# Changing a nanobody at its interface with a YgjP-like metallopeptidase

Target, a bacterial YgjP-like metallopeptidase domain-containing protein: MEIIYKPIRHAYAKITKEGNLQLCIPSRLRDNQKFKEQLLEKGEKLLLRYNKKNHIQSVTDEYVLLFGEQVPLQEVTSSPKKLATELKHILYDYAKPLFDEYSEKLKTPYNELKIRKVTAKWGSCTSDQRMMLNTNLVHLPTRLIQYVIIHEACHLKIKNHSPRFRNLVEIYCPNYKLLRKELRSFILK

Starting nanobody (VHH): EVQLVESGGGLVQAGGSLRLSCAASGSIFRIYLVGWYRQAPGKQRVVVASIDPQALTIYSNSVKGRFTISRDNAKNTVYLQMNSLKPEDTAVYYCWLSRFRGRSYWGQGTQVTVSS

The two are predicted to dock like this:
């Protein structure tokens, strides 16, 4: 994904010929983080629709889908046999600092983070505060991955799915209902 | 291999600004999670800010609103704009880049000193 600052009046998002997200932003809005976050959300929705319409697979002989974007396979791994391990590492390195930050914000430590490929769920938090993320999250736009991270981190405080839990998730993820619905459209394998 | 070279550190008075840069060698910069960590004397290295391949940014609470992370994939460079600096921001700042092959990359660090 690229961000390009231009002397334009209106920002836009587009998908390049290579299947990558490009955000074009008026130069006057360079330091407006809220605006950039809103444009990113629109761009990631556009990318998801593009990938579904064009039947973009998560892994092929030529590319792997990383954070919703096509990346040449040779840039990710020197060997196809190592791909699964490298995907776990990519997701771990993405998620670990985020879990650390939300653990701090929630004032509740966690014991470990593991990345596993499972068929039943996108993530979990055990009663003894071991965190798990499904490896297949690595193929999704980072907005969906962050929602799962926030959801599991909130279980450090509240172990059920009560209204109190949902209110806690909403503090850190105001659009969580939309993101949960989008995530349900992906099939766990 | 990836090499990271930080620049822009130095001595500044409280309330001042600094801009850190980190140039990465290699053709795969655009697919990395990148960020800045800092280590104050006698403390552990902690995250300051990170920016992902889709420009999603995360800031520690202590710097939110004062620091801005950005990336330029065409130049293989990540930046940290540090405004309204406080003595508590005094630390060695490390550029960090996640790695697909089981290890992360770190710069050598650049010293930031904020005098009152």
């Amino acid at each position: 994904m690229e961000i390009i600052y231009k002397p334009i009046r209106h920002a836009y998002a587009k998908i390049t010929k290579e299947g990558n997200l490009q955000l074009c932003i008026p130069s006057r809005l360079r330091d407006n983080q809220k605006f950039k976050e809103q444009l990113l959300e629109k761009g990631e929705k556009l990318l998801l629709r593009y990938n579904k319409k064009n039947h973009i697979q998560s892994v092929t002989d030529e590319y792997v889908l990383l954070f919703g974007e096509q990346v040449p396979l040779q840039e990710v791994t020197s060997s196809p046999k190592k791909l699964a391990t490298e995907l776990k590492h990519i997701l771990y390195d993405y998620a670990k600092p985020l879990f650390d930050e939300y653990s701090e914000k929630l004032k509740t430590p966690y014991n470990e983070l593991k990345i596993r490929k499972v068929t039943a769920k996108w993530g979990s938090c055990t009663s003894d505060q071991r965190m798990m993320l499904n490896t297949n999250l690595v193929h999704l736009p980072t907005r969906l991955i962050q929602y799962v991270i926030i959801h599991e981190a909130c279980h450090l405080k509240i172990k059920n799915h009560s209204p109190r839990f949902r209110n806690l998730v909403e503090i850190y993820c105001p659009n969580y209902k939309l993101l949960r619905k989008e995530l349900r459209s992906f099939i766990l394998k | 291999e990836v090499q990271l070279v930080e620049s822009g550190g130095g001595l500044v008075q409280a309330g001042g600004s600094l801009r850190l840069s980190c140039a990465a060698s290699g053709s795969i910069f655009r697919i990395y999670l990148v960020g800045w960590y800092r280590q104050a004397p006698g403390k552990q290295r902690v995250v300051v800010a990170s920016i992902d391949p889709q420009a999603l940014t995360i800031y520690s609470n202590s710097v939110k609103g004062r620091f801005t992370i950005s990336r330029d994939n065409a130049k293989n460079t990540v930046y940290l704009q540090m405004n309204s600096l406080k003595p508590e921001d005094t630390a060695v700042y490390y550029c960090w880049l996640s790695r697909f092959r089981g290890r992360s990359y770190w710069g050598q660090g650049t010293q930031v000193t904020v005098s009152s």

The site spans the target's N-terminal residues, the stretch from Leu66 to Glu75, a helix running through Tyr94, and the region around Thr142. Numbering is sequential along each chain, not by an antibody scheme.

All structures and binding outcomes here are computed predictions, with no affinity measurements behind them. Each design changes the incumbent, the best binder so far, and is compared with it.

## 1. Ile58→Tyr

Q: If the binder carries Ile58→Tyr, is its binding predicted to get stronger?

A: No, it is predicted to weaken. Ile58, in CDR2, rests against the target's Leu98 and Glu101. With tyrosine the binder cannot be placed reliably, perhaps because the ring is too bulky there. The starting design remains the incumbent.

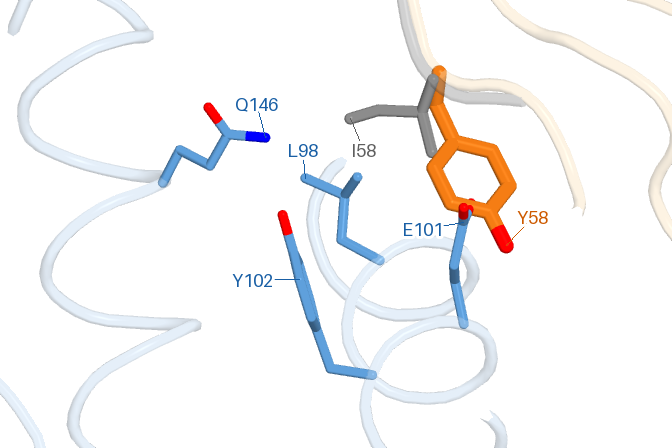
Ile58→Tyr laid onto the earlier pose near the target's Leu98 and Glu101, with the old side chain gray, the new one orange and target residues blue. These views use one predicted model apiece and draw its polar contacts as dashes; the text goes by what most predictions agree on, which may be fewer bonds.

## 2. Ile31→Leu

Q: True or false: Ile31→Leu is expected to cost the binder some binding.

A: False; it gains predicted binding. Both side chains at this CDR1 position touch the target's Val71, so the contacts do not explain the gain. Leucine branches farther from the backbone and may fit more comfortably. Leu31 joins the incumbent.

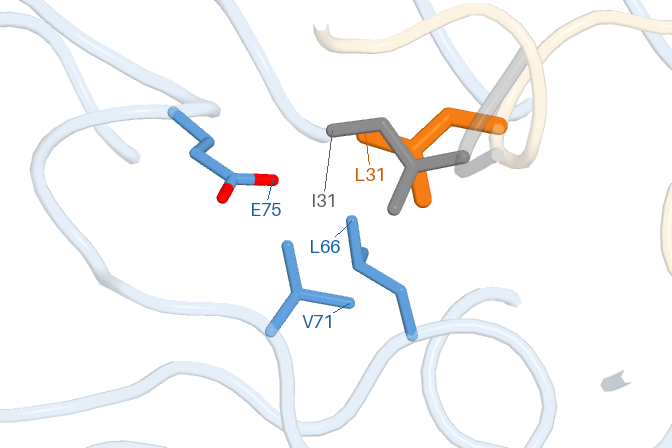
Ile31→Leu beside the target's Leu66, Val71 and Glu75.

## 3. Asp52→Glu

Q: How does Asp52→Glu alter modelled recognition of the target?

A: Modelled recognition worsens sharply. Asp52, in CDR2, nestles against the target's Tyr94 and Thr142 and hydrogen-bonds to both. Glutamate leaves the binding arrangement uncertain. It keeps the charge, but its extra carbon probably pushes the carboxylate out of position. Asp52 stays.

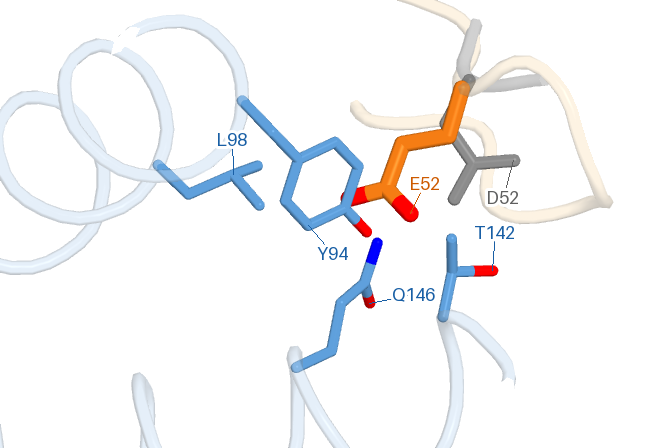
Asp52→Glu laid onto the earlier pose, with the target's Tyr94, Thr142 and Gln146.

## 4. Gln54→Arg

Q: How is predicted binding affected by Gln54→Arg?

A: Negatively, by a wide margin. Gln54, in CDR2, hydrogen-bonds to the backbone of the target's Phe67 and leans on Thr142. Arginine yields no dependable complex, and may be too long for a bond made at such close range. The change is dropped.

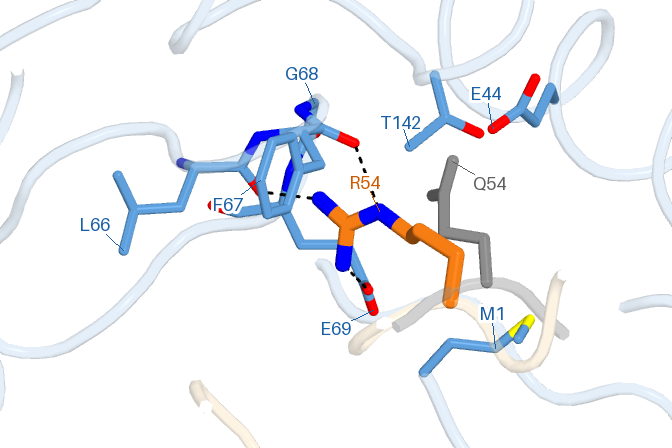
Gln54→Arg among the target's Met1, Phe67, Glu69 and Thr142.

## 5. Leu31→Phe + Ala55→Leu

Q: Up, down or flat: predicted binding after Leu31→Phe + Ala55→Leu?

A: Up. Where Leu31 meets the target's Val71, phenylalanine also reaches Leu66, Glu75 and Val76. In CDR2, Ala55 only grazes the target's Met1, Ile3 and Leu40, whereas leucine settles against Met1 and Ile3. The binder's Arg30 also gains contact with target Val71, and its Tyr32 with target Asp93.

Both changes plausibly bury more nonpolar surface, though this design cannot divide the credit. Both are carried forward.

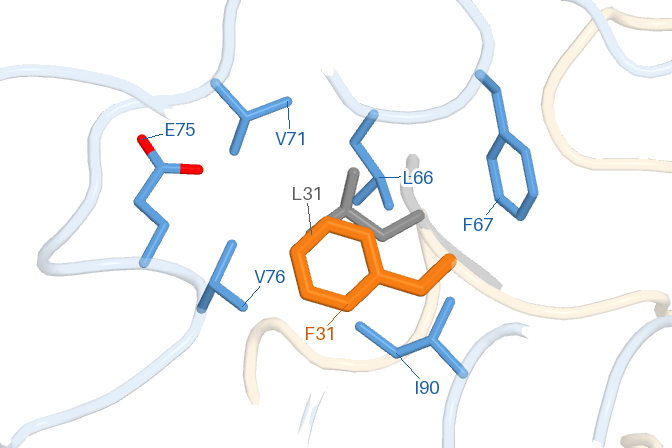
Leu31→Phe with the target's Leu66, Val71, Glu75 and Val76.

## 6. Arg30→Glu + Tyr59→Leu

Q: If I introduce Arg30→Glu + Tyr59→Leu, does predicted binding go down?

A: Yes, it drops steeply, and no trustworthy pose emerges. Arg30, in CDR1, touches the target's Val71 and forms a salt bridge with Glu75, while Tyr59, in CDR2, only skims target Gln33. Placing one acid opposite another is the likelier problem, but neither change is tested alone. Neither is kept.

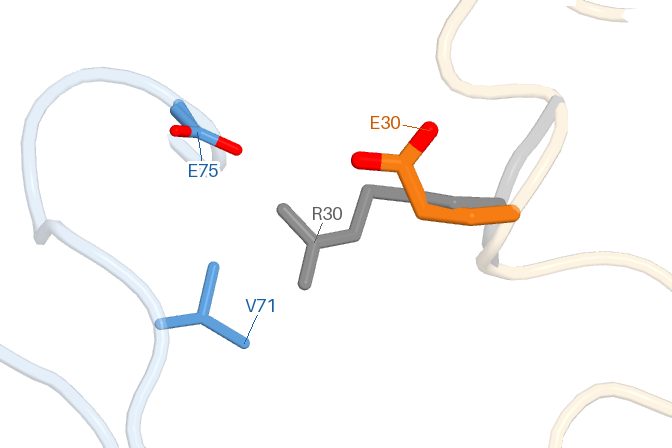
Arg30→Glu laid onto the earlier pose, beside the target's Val71 and Glu75.

## 7. Leu55→Arg

Q: With Leu55→Arg, is the binder expected to hold the target more tightly?

A: No, its predicted hold is much weaker. Leu55 lies against the target's Met1 and Ile3, and with arginine the binder's placement becomes doubtful. A charged group is probably costly to bury beside these nonpolar side chains. Leu55 stays.

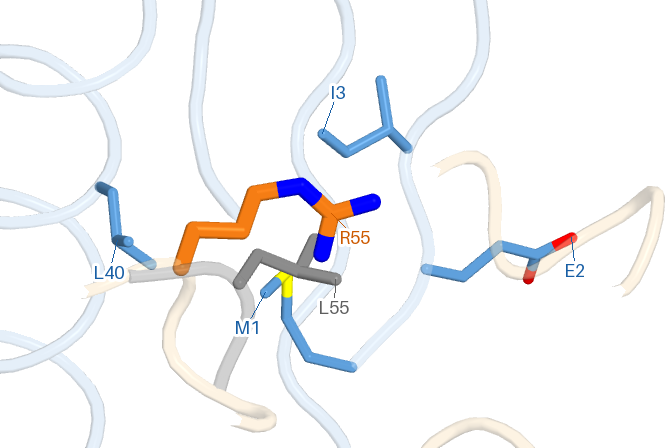
Leu55→Arg near the target's Met1, Glu2, Ile3 and Leu40.

## 8. Ile28→Asp + Gln54→Asn

Q: True or false: Ile28→Asp + Gln54→Asn costs the binder predicted binding.

A: False; the predicted gain is large. Position 28, in CDR1, has no stable target contact before or after. Gln54 in the incumbent touches the target's Phe67 and Thr142, and hydrogen-bonds to Glu69 and the Phe67 backbone. Asparagine gives up Glu69, keeps the Phe67 bond, adds bonds to the backbone and side chain of Thr142, and touches Met1.

Elsewhere, the binder's Tyr32 gains target Ile90, while its Arg30 loses target Val71 and its Phe31 loses target Glu75. The shorter amide seems to suit this polar spot, although Asp28 may contribute indirectly. Both changes enter the incumbent.

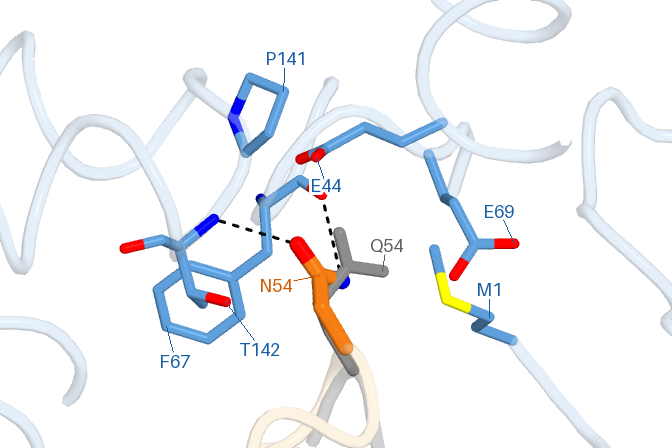
Gln54→Asn with the target's Met1, Phe67, Glu69 and Thr142.

## 9. Asp52→Asn + Phe100→Ser

Q: How does Asp52→Asn + Phe100→Ser alter predicted recognition?

A: Predicted recognition becomes far worse, with no settled pose. Asp52 now hydrogen-bonds to the target's Gln146 as well as Tyr94 and Thr142, and a neutral amide may sustain that network poorly. Phe100, in CDR3, bonds through its backbone to target Asp93. Serine could do the same, but might alter the loop's shape. Either change could be responsible, and both are dropped.

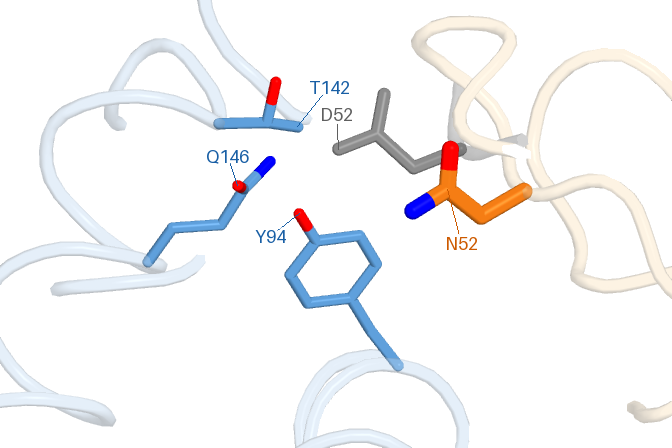
Asp52→Asn facing the target's Tyr94, Thr142 and Gln146.

## 10. Tyr32→Phe + Gly102→Ala

Q: How is modelled binding affected by Tyr32→Phe + Gly102→Ala?

A: Very negatively. Tyr32, in CDR1, sits against the target's Ile90 and Asp93, whereas phenylalanine merely brushes Glu75. Gly102, in CDR3, makes a backbone hydrogen bond to target Asp93, whereas alanine only skirts Glu86 and His89.

The binder appears to shift, perhaps because the hydroxyl is gone or because alanine restricts a backbone shape open to glycine. The incumbent stands.

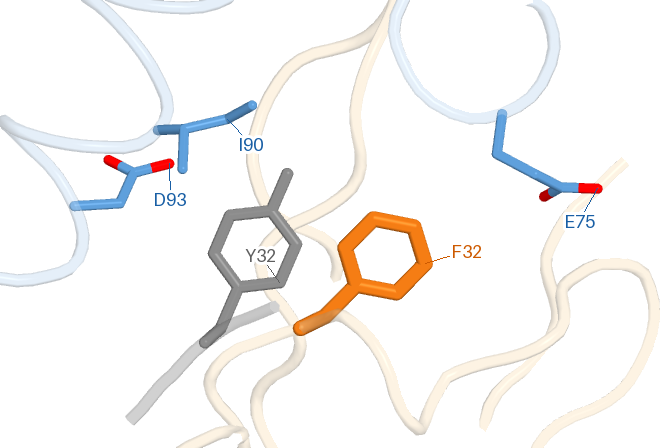
Tyr32→Phe with the target's Glu75, Ile90 and Asp93.

## 11. Phe31→Ile + Leu55→Gly

Q: After Phe31→Ile + Leu55→Gly, is predicted binding up, down or flat?

A: Far down. In the incumbent, Phe31 covers the target's Leu66 and Val71, and Leu55 lies along Met1, Glu2 and Ile3. With both shrunk, no convincing complex forms. Lost hydrophobic contact is a reasonable explanation, though each position's share is unclear. Neither change is kept.

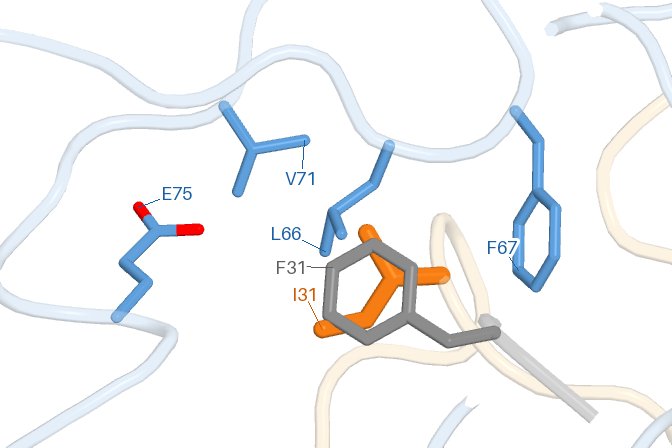
Phe31→Ile near the target's Leu66, Phe67 and Val71.

## 12. Asn54→Asp + Leu56→Thr

Q: If I introduce Asn54→Asp + Leu56→Thr, is binding expected to fall?

A: Yes, the predicted fall is large, and the pose is uncertain. Asn54 hydrogen-bonds to the target's Phe67 and Thr142, but aspartate has no side-chain donor to offer a backbone carbonyl. Leu56, also in CDR2, rests on target Thr142 and Arg143, which the shorter threonine may cover less well. The effects cannot be separated, and the incumbent stands.

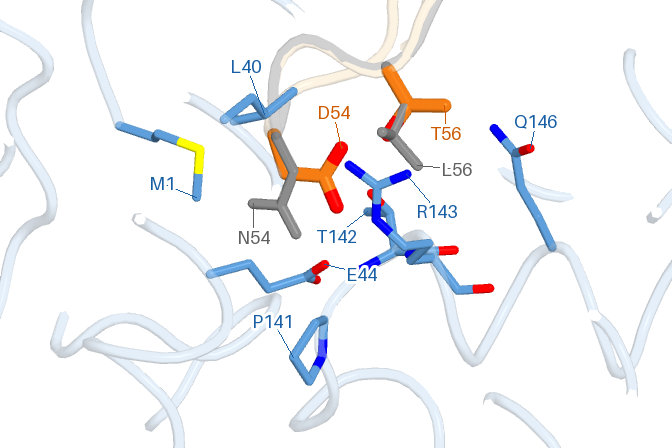
Asn54→Asp + Leu56→Thr laid onto the earlier pose, near the target's Met1, Glu44, Thr142 and Arg143.

## 13. Arg101→Asn

Q: If the binder carries Arg101→Asn, does modelled binding strengthen?

A: No, it weakens greatly. Arg101, in CDR3, lies against the target's His89 and bonds through its backbone to Asp93. Asparagine keeps no lasting target contact, and the binder's Tyr32 loses target Ile90. Since even the backbone bond disappears, the long side chain may help hold the loop against this helix. Arg101 stays.

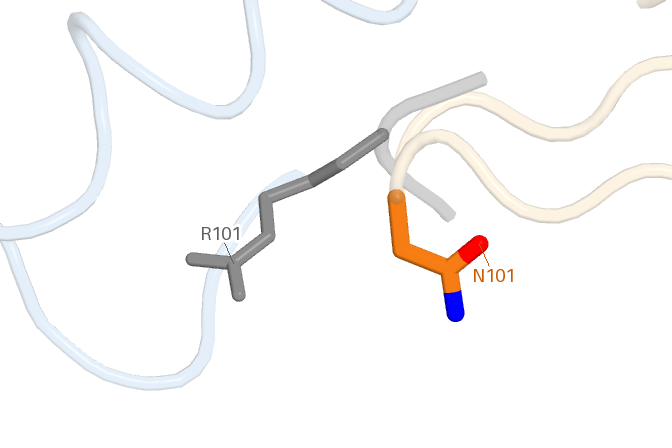
Arg101→Asn with the old binder laid onto the new pose, where no target residue is near enough to draw.

## 14. Arg30→Lys

Q: True or false: Arg30→Lys is expected to cost the binder some binding.

A: False; predicted binding is about the same. Lysine preserves the salt bridge to the target's Glu75, and the binder's Phe31 regains contact with that glutamate. Either long, positive side chain seems adequate. With no clear gain, the incumbent keeps Arg30.

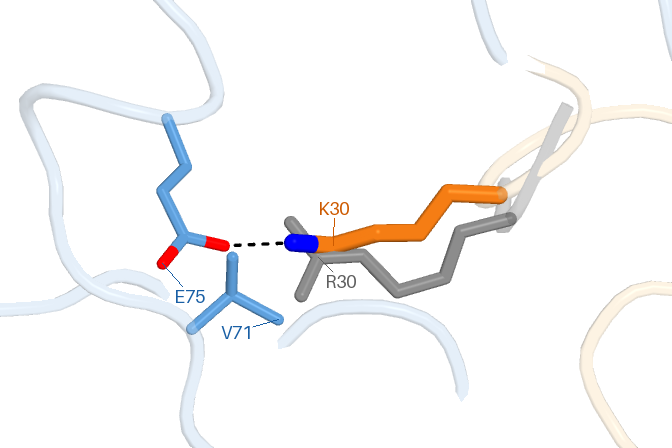
Arg30→Lys beside the target's Val71 and Glu75.

## 15. Phe31→Ile + Leu55→Ala

Q: How does Phe31→Ile + Leu55→Ala alter computed recognition?

A: Computed recognition worsens greatly with these starting residues restored. Isoleucine still reaches the target's Leu66 and Val71, but alanine trades leucine's hold on Met1, Glu2 and Ile3 for glancing contact with Met1, Ile3 and Leu40.

The binder's Tyr32 loses target Ile90 and Asp93, and its Asn54 loses target Met1, although framework Asn73 gains a bond to that methionine's backbone. The contacts point toward position 55 without clearing position 31. Both changes are dropped.

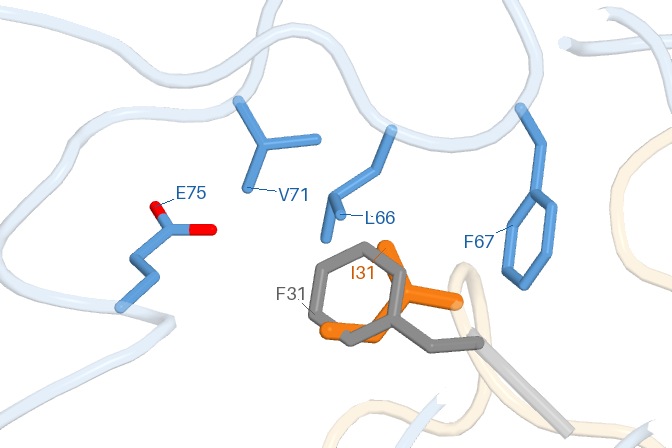
Phe31→Ile with the target's Leu66, Phe67, Val71 and Glu75.

## 16. Leu55→Gly

Q: How is predicted binding affected by Leu55→Gly alone?

A: Negatively, and heavily so. Glycine gives up leucine's contact along the target's first residues and only just reaches Met1 and Leu40. The binder's Tyr32, Asn54 and Gly102 lose their links to target Ile90, Met1 and Asp93, respectively. New contacts from binder Leu33 to target Tyr94, and from the binder's framework Phe67 backbone to target Gln33, do not compensate.

This change is enough for a large predicted loss even with Phe31 present, suggesting that Leu55 steadies the wider interface. It stays.

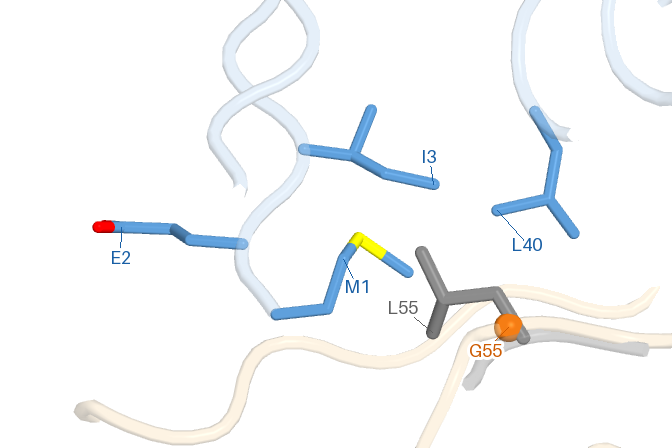
Leu55→Gly near the target's Met1, Glu2, Ile3 and Leu40.

## 17. Arg30→Gln + Gly102→His

Q: Up, down or flat: expected binding after Arg30→Gln + Gly102→His?

A: Sharply down, with no reliable placement of the binder. Neutral glutamine cannot replace Arg30's salt bridge to the target's Glu75, and histidine adds bulk where Gly102's backbone bonds to target Asp93. Either could explain the loss, and neither is kept.

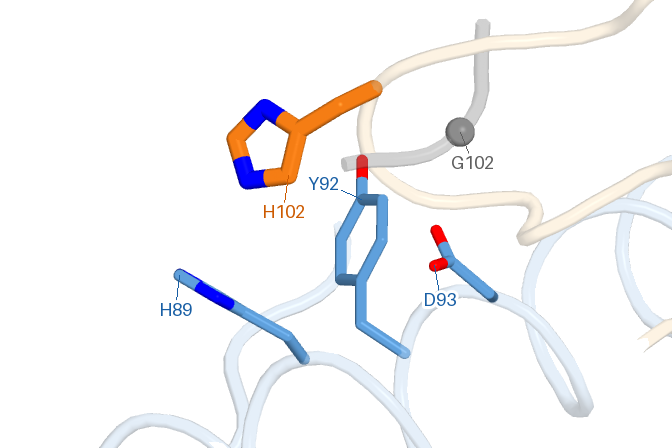
Gly102→His laid onto the earlier pose, beside the target's His89, Tyr92 and Asp93.

## The best design and what the target favors

Design 8 is the best overall, carrying Ile28→Asp + Ile31→Phe + Gln54→Asn + Ala55→Leu relative to the start. It is predicted to bind far better than the starting nanobody, with a confidently modelled interface.

Its sequence: EVQLVESGGGLVQAGGSLRLSCAASGSDFRFYLVGWYRQAPGKQRVVVASIDPNLLTIYSNSVKGRFTISRDNAKNTVYLQMNSLKPEDTAVYYCWLSRFRGRSYWGQGTQVTVSS

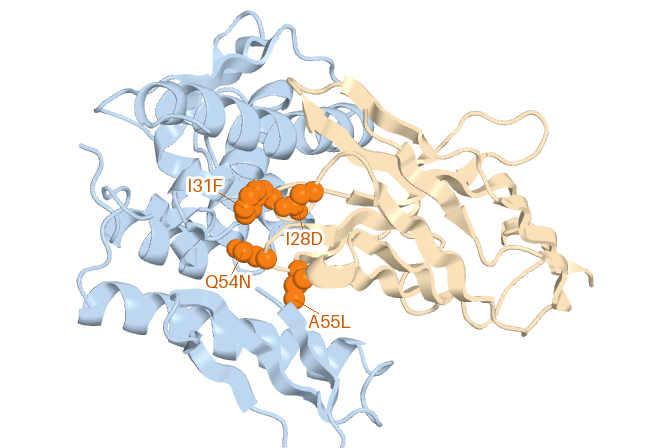
The final complex, with the target pale blue, the binder pale orange and side chains that differ from the start as orange spheres.

In the binder's CDR1, the predictions favor arginine or lysine at 30, opposite target Glu75, and a large hydrophobe at 31, over target Leu66 and Val71. In CDR2, they favor short polar side chains, Asp52 and Asn54, bonded around target Thr142, followed by Leu55 against the target's N-terminus. The evidence for Phe31 and Asn54 comes from paired changes, as does that for Asp28, which has no stable target contact.

Along the target helix from His89 to Leu98, the favored design uses Tyr32, Leu33, Trp96, Ser98 and Arg101 for close contact, while the binder's backbone at positions 100 to 102 bonds to target Asp93.

On single changes, the predictions argue against glutamate at binder position 52, arginine at 54 or 55, glycine at 55, tyrosine at 58 and asparagine at 101. Less certainly, because the changes come in pairs, they also discourage removing the positive charge at 30, the hydroxyl at 32 or the negative charge at 52, placing an acid at 54, and enlarging Gly102.